# Shaping a minibinder against a rice small heat shock protein

A tryptophan flanked by arginines, partway along a β-strand, marked the site addressed here on the sHSP domain of the 23.2 kDa heat shock protein from Oryza sativa subsp. japonica. Its partner was an 88-residue minibinder. Every structure and binding effect described below was predicted by computer, and none was measured.

Target sequence: DVAMLSMARVDWRETGDAHEVVVDVPGMRKEDLRVEVEDNRVLRISGERRREETTEQKGGGDHWHREERSYGRFWRQLRLPDNADLDSIAASLDNGVLTVRFRKLAPDQIKGPRVVGIASA

Starting binder: MTELEKETEKAVKEILREEFEKNGYDFDNRTEVSVKIEEDFGEEVLALEVYIDIGKFYAHFQDESKEELLKIAKKLSKLMLDFYKRAQ

Co-folded model of the target and the binder:
């Protein structure tokens, strides 16, 4: 089922003061998903897809069983950019779309071109 | 495909094959592994992608180095084994 592969690719977008990582996880509930930050700059998104199977006891009762069976698992680990503010990371799930948002660090806290001060001699 | 991608992919496959087959799983017929350089967030990273049984188990891990991806491969084998034991 190629559907599991489609969840491996995440979309990324950058807004003025934030980054957003967007993952399409149709049919998954919050308890099916896990979002972790490891080693300060690694974001891991994982989940398990389950289907309910109804087991009907035949031969005498009105008893119904529902069981959840796993039909797939995924892990996606992303290397976060140097300007990610790891303390601001938040995740939300809305209509099968998982969004992980975090703020950018101030420019003087990231690697890149800097204005070098000139010392008085 | 760069030499780093080829070397890392080969090394990851050997790690996974050893662990899978030691535990009774057929690596060569069930598993696809690729290692590629990716550009995300404006930076190049090394990425390991593994899927087993046409994506029933899926993993995609990014790191800066071959050495760290090899450590991830060992962790991945444990995740796979845990998943398949629970699914039985």
């Amino acid at each position: 089922d190629v559907a599991m592969l489609s969840m491996a690719r995440v979309d990324w977008r950058e807004t003025g003061d934030a980054h957003e990582v967007v993952v399409d996880v149709p049919g998954m509930r919050k308890e099916d998903l896990r979002v972790e930050v490891e080693d300060n700059r690694v974001l891991r998104i994982s989940g398990e897809r389950r289907r309910e199977e109804t087991t009907e006891q035949k031969g005498g009762g009105d008893h119904w069983h529902r069981e959840e069976r796993s039909y797939g698992r995924f892990w996606r680990q992303l290397r976060l950019p140097d300007n990610a503010d790891l303390d601001s990371i938040a995740a939300s799930l809305d209509n099968g779309v998982l969004t992980v948002r975090f703020r950018k660090l101030a420019p003087d806290q990231i690697k890149g071109p800097r204005v070098v001060g000139i010392a008085s001699a | 495909m760069t030499e780093l991608e080829k070397e890392t992919e080969k090394a990851v496959k050997e790690i996974l094959r050893e662990e899978f087959e030691k535990n009774g799983y057929d690596f060569d017929n069930r598993t696809e592994v690729s290692v590629k350089i990716e550009e995300d967030f404006g930076e190049e990273v090394l990425a390991l992608e593994v899927y087993i049984d046409i994506g029933k188990f899926y993993a995609h891990f990014q790191d800066e180095s071959k050495e760290e991806l090899l450590k991830i491969a060992k962790k991945l084998s444990k995740l796979m084994l845990d998943f398949y034991k629970r699914a039985q």

At the start, the binder's third strand paired with the target strand carrying that tryptophan, W75. The binder's second helix lay alongside, and its loop residue F41 rested against target W12 and P81. Each design added mutations to the best design so far, and mutations always refer to the binder.

## The two ends of the paired strands

D63A+E64D+A87F changed the loop after the third strand, where E64 formed a salt bridge with target R79, and the end of the second helix. Neither D63 nor A87 had a lasting partner. The modelled interface improved, and all three were kept. D64 preserved the bridge, A63 stayed free and F87 met target S70. The added packing may have helped, but no mutation could be credited alone.

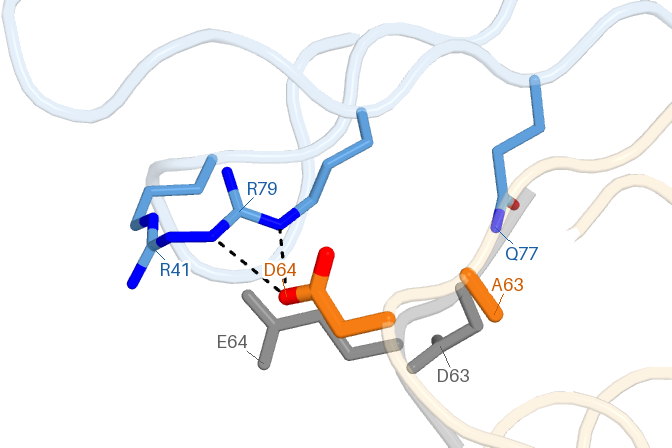
E64D and D63A near target R41, Q77 and R79, with old side chains in gray, new ones in orange and target residues in blue. Throughout, dashed lines are the polar contacts of just the one model drawn; only those that persist from model to model count as bonds in the text.

R86E reversed a charge on the second helix, where the arginine had paired with target E48. This design was predicted to bind better and was carried forward. E86 formed a salt bridge with target R73, suggesting that complementing this arginine mattered more than pairing with the target's glutamate.

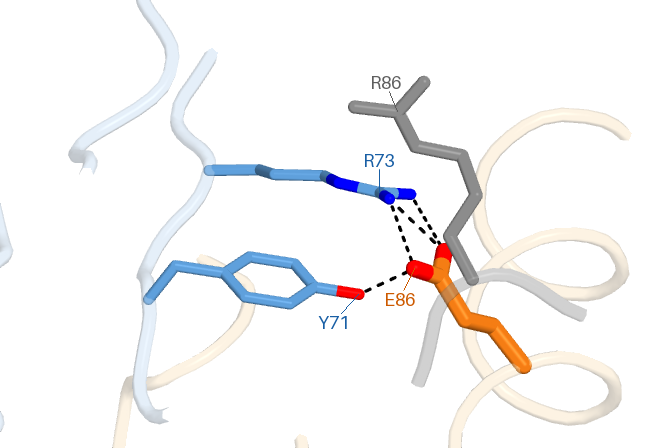
R86E beside target Y71 and R73, with the old binder overlaid on the new pose.

## Around the tryptophan

L76Y replaced a second-helix leucine that had no regular contact with the target. Predicted binding stayed about level, and the mutation was set aside. The tyrosine lay against target W75 and Q77 and hydrogen-bonded to target R44 and Q77, perhaps only repaying the cost of taking polar groups out of water.

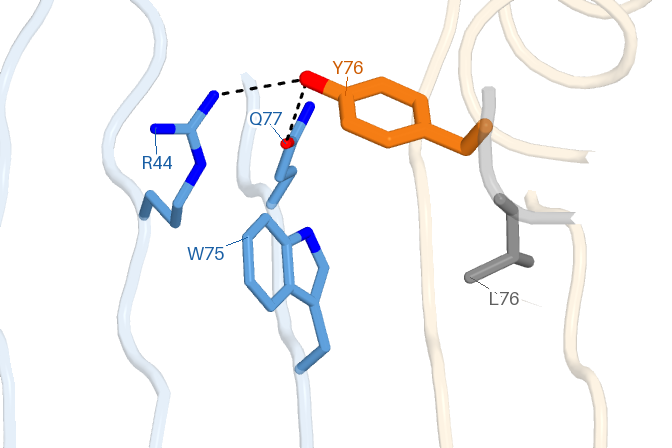
L76Y with target R44, W75 and Q77.

F57H altered a third-strand phenylalanine that leaned on target W75. The modelled interaction got weaker, so F57 stayed. The histidine instead touched target G72 and hydrogen-bonded to the backbone of target R73, while binder K56 lost its backbone bond to that arginine. The polar ring may have disturbed the strand pairing.

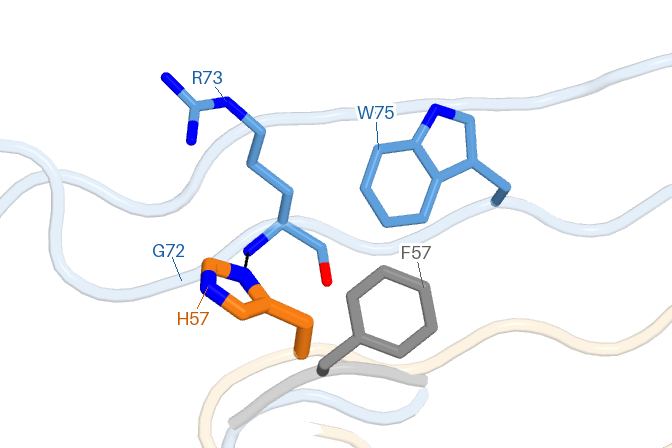
F57H with target G72, R73 and W75.

F57A+L76Y removed that same ring from target W75 and again replaced the unengaged leucine. The modelled interface improved slightly, making this the best design so far. A57 only grazed target R73, Y76 made the same contacts as before, and binder F83 settled against target R73 and W75. Since L76Y alone had changed little, the small alanine may have let neighboring rings fit better.

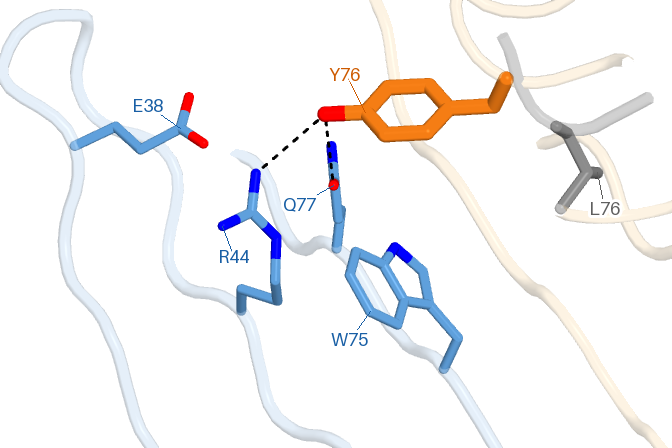
L76Y among target E38, R44, W75 and Q77.

## The third strand and its neighboring helix

I54G+A59I+Q62E changed a loop residue without a stable partner and two strand residues. A59 had brushed target W75, while Q62 touched target L78 and bonded to the backbones of target Q77 and R79. The set was predicted to be tolerated but was not adopted. I59 pressed against target W75, and E62 reproduced the glutamine's contacts, plausibly because their shapes are alike.

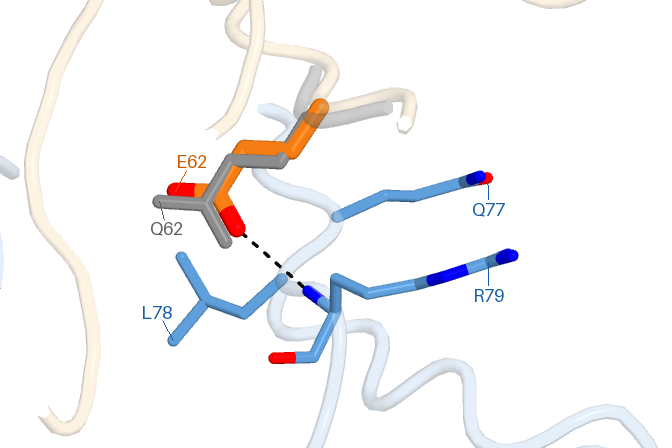
Q62E beside target Q77, L78 and R79.

I54G alone removed the loop isoleucine, which had no consistent hold on the target. The modelled interaction was essentially unchanged, and I54 remained. Glycine made only fleeting contact with target A3, suggesting that this side chain contributed little.

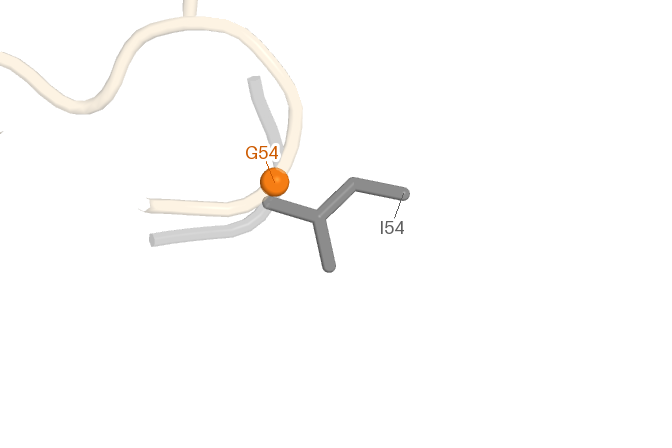
I54G, with no target residue near enough to be drawn.

K56A+F87M changed a strand lysine whose backbone paired with target R73, and a helix ring that by now spanned target S70 through R73. Predicted binding held steady, and neither was kept. A56 retained the backbone bond, while M87 reached only target S70, so the ring's broader coverage seemed dispensable in this combination.

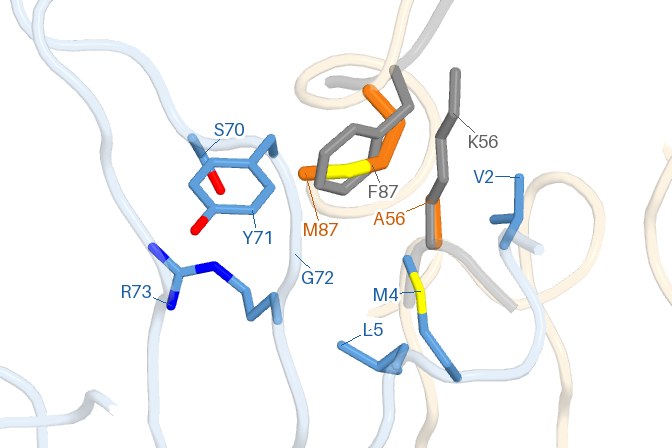
K56A and F87M with target V2, M4, L5 and S70 through R73.

A59H put a polar ring where alanine had lightly touched target W75. The modelled interface deteriorated, and the mutation was dropped. H59 lay against the tryptophan, but binder Y76 and F83 lost their contacts with it. Histidine was probably a poor substitute in this largely nonpolar cluster.

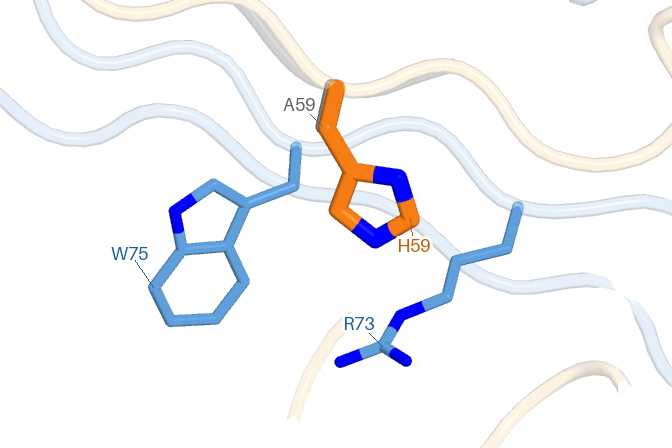
A59H beside target R73 and W75.

L79Y+E86Q changed two helix residues: L79 rested on target W75, and E86 bonded to target S70 and R73. The design was predicted to bind far worse and was discarded. Y79 still met the tryptophan, but binder F61 no longer did, and neutral Q86 lost the salt bridge. Crowding, the missing charge or both could have been responsible.

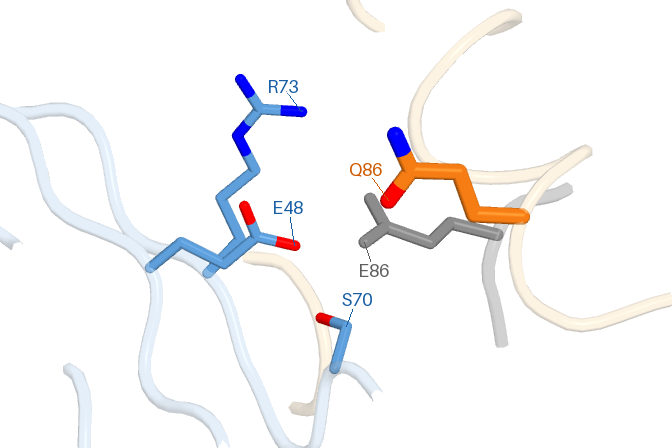
E86Q with target E48, S70 and R73.

A59F enlarged the alanine at the fringe of target W75. The mutation was predicted to be tolerated, with no gain to carry forward. F59 contacted the tryptophan while binder F83 lost it, apparently an even trade. Together with the isoleucine variant, this suggested that histidine's drawback had been polarity more than size.

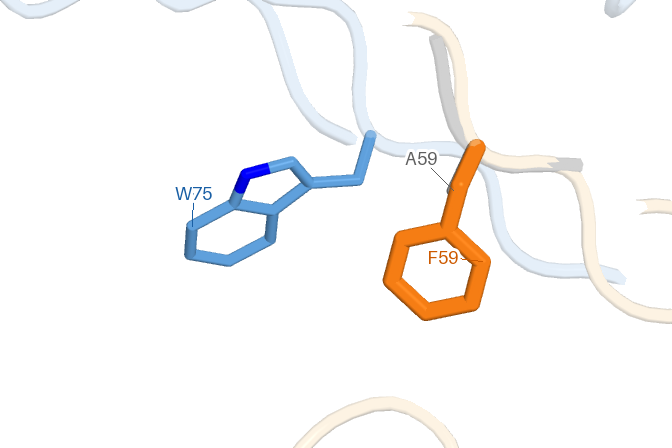
A59F next to target W75.

H60T replaced a histidine that lay against target R76 and paired through its backbone with target W75 and Q77. The modelled interface was no better or worse, so H60 stayed. Threonine kept those contacts and hydrogen-bonded to target R76, possibly offsetting binder Y58's lost hold on that arginine.

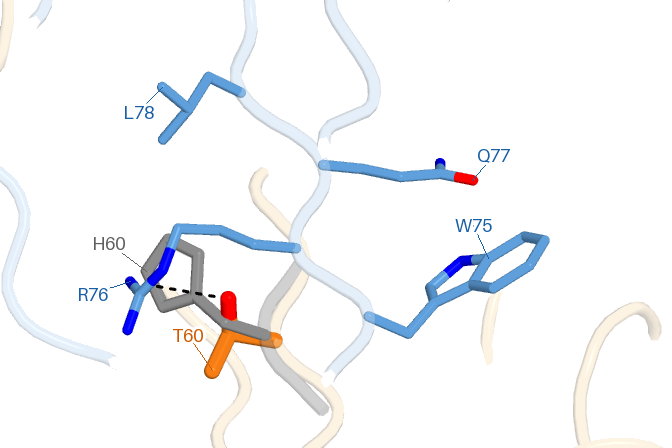
H60T along target W75, R76, Q77 and L78.

Y76N shortened the tyrosine that bonded to target R44 and Q77 and lay over target W75. Predicted binding hardly moved, and Y76 was retained. Asparagine only skimmed target W75 and Q77, implying, as L76Y alone had, that the tyrosine's contacts brought little net benefit.

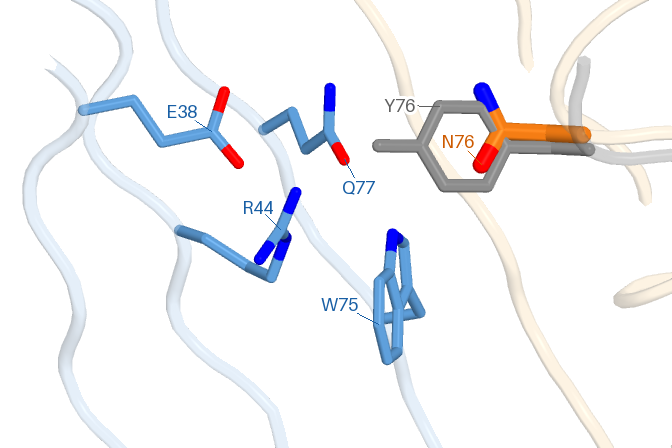
Y76N with target E38, R44, W75 and Q77.

K56F+Q62F put rings at both ends of the third strand, where K56 paired with target R73 and Q62 engaged target Q77 through R79. The pair was predicted to be severely damaging and was rejected. The binder could no longer be placed reliably on the target, so contacts could not explain the loss or single out either mutation.

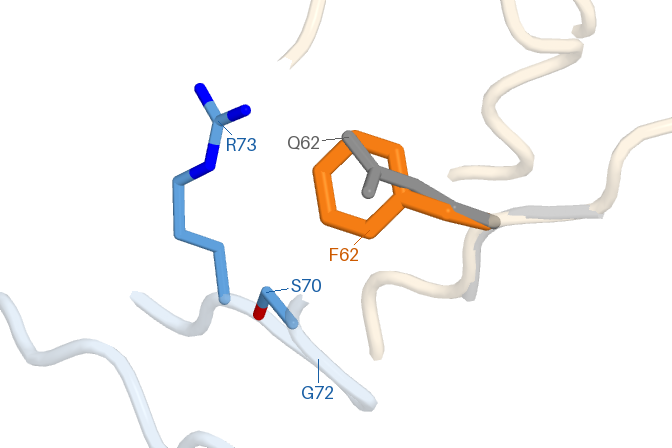
Q62F with target S70, G72 and R73, the old binder overlaid on the new pose.

K56A alone trimmed the lysine whose backbone bonded to target R73. The modelled interaction remained about as strong, and the best design so far stood. Alanine preserved that bond and added one from its backbone to target S6, consistent with a position that worked mainly through its main chain.

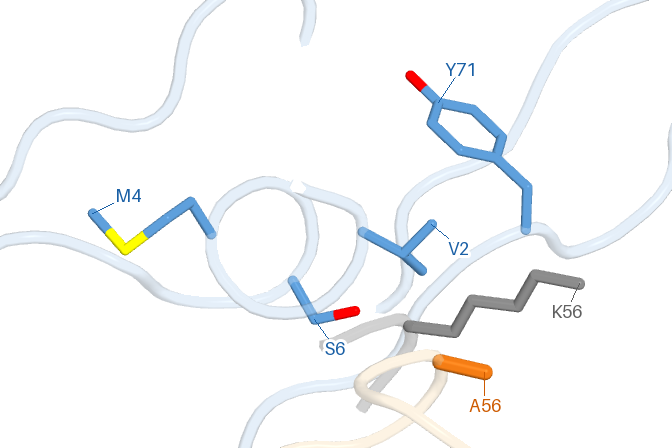
K56A near target V2, M4, S6 and Y71.

K56L offered a branched, nonpolar replacement for the same lysine opposite target R73. It was predicted to be tolerated and was not taken forward. The backbone pairing again survived, so the lysine's charge appeared unnecessary.

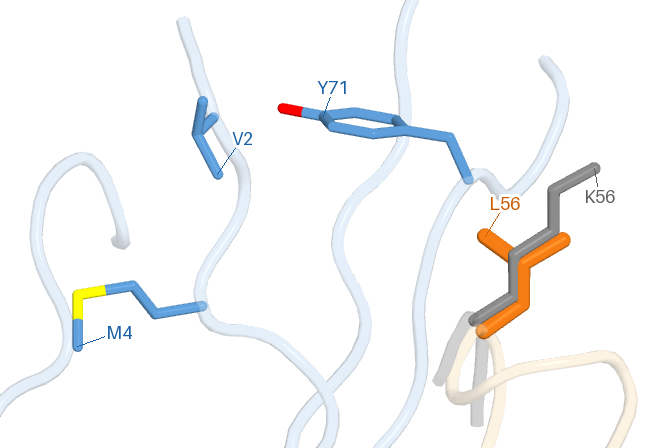
K56L near target V2, M4 and Y71.

## Around target R79 and R76

V45Y enlarged a second-strand valine that by this stage had no persistent target contact. Predicted binding was similar, and valine stayed. Y45 reached target R79, but binder F41 shifted from target H19, P81 and F102 toward target R13 and E14, which may have cancelled any gain.

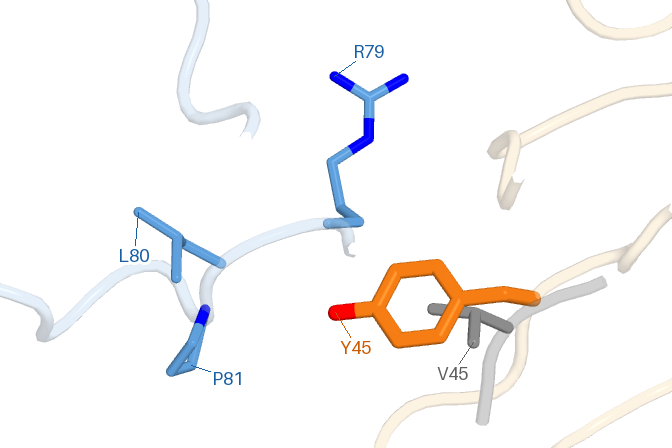
V45Y beside target R79, L80 and P81.

D40S removed a first-strand charge that had only glancing contact with target L78. The mutation was predicted to be advantageous and was kept. S40 merely brushed target R79, so the contacts did not explain the improvement.

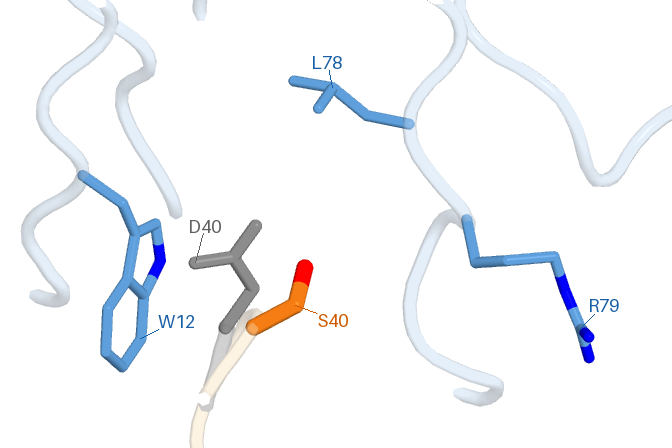
D40S with target W12, L78 and R79.

H60D+D64G replaced the histidine that touched and hydrogen-bonded to target R76, along with the loop aspartate bridging to target R79. The modelled interaction got weaker, and both were dropped. D60 gained a salt bridge to target R76, but G64 lost the bridge to target R79. That loss, or a more flexible loop, may have outweighed the new pairing, though neither mutation was tested alone.

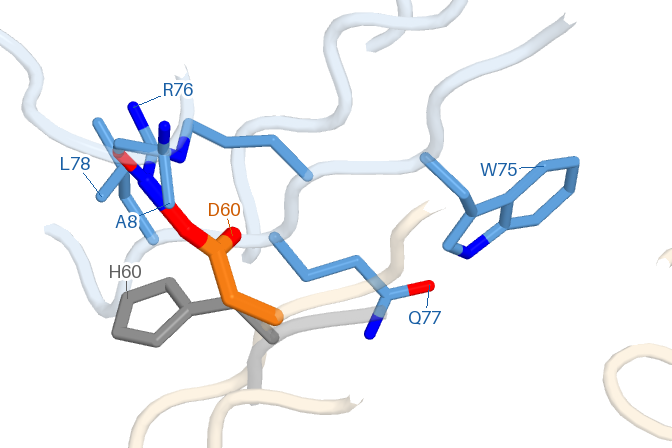
H60D with target A8 and W75 through L78.

## The whole interface

The best design overall carried D40S+F57A+D63A+E64D+L76Y+R86E+A87F. It was predicted to bind far better than the start, and its interface was modelled with confidence.

Final binder: MTELEKETEKAVKEILREEFEKNGYDFDNRTEVSVKIEESFGEEVLALEVYIDIGKAYAHFQADSKEELLKIAKKYSKLMLDFYKEFQ

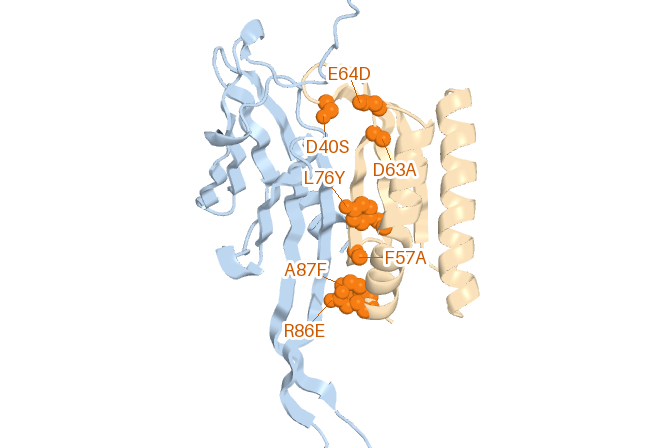
The final complex, with the target in pale blue, the binder in pale orange and side chains that differ from the start as orange spheres.

The predictions favored a binder strand whose backbone at positions 56, 58, 60 and 62 paired with target R73, W75 and Q77. Side chains there had some freedom: alanine or leucine served at 56, threonine at 60 and, in combination, glutamate at 62. Nonpolar and aromatic binder residues F61, Y76, L79 and F83 surrounded target W75, with alanine at 57 slightly favored alongside Y76, although asparagine also served at 76. Binder F41, which was never varied, filled a patch including target W12, V21 and F102, and binder F87 covered target S70 through R73.

The models also favored acidic side chains at both ends of the site, most clearly binder E86 facing target R73, with binder D64 and E68 facing target R79. At binder position 40, however, they preferred serine to aspartate. They argued against histidine at 57 or 59, arginine at 86, and the combinations L79Y+E86Q, K56F+Q62F and H60D+D64G.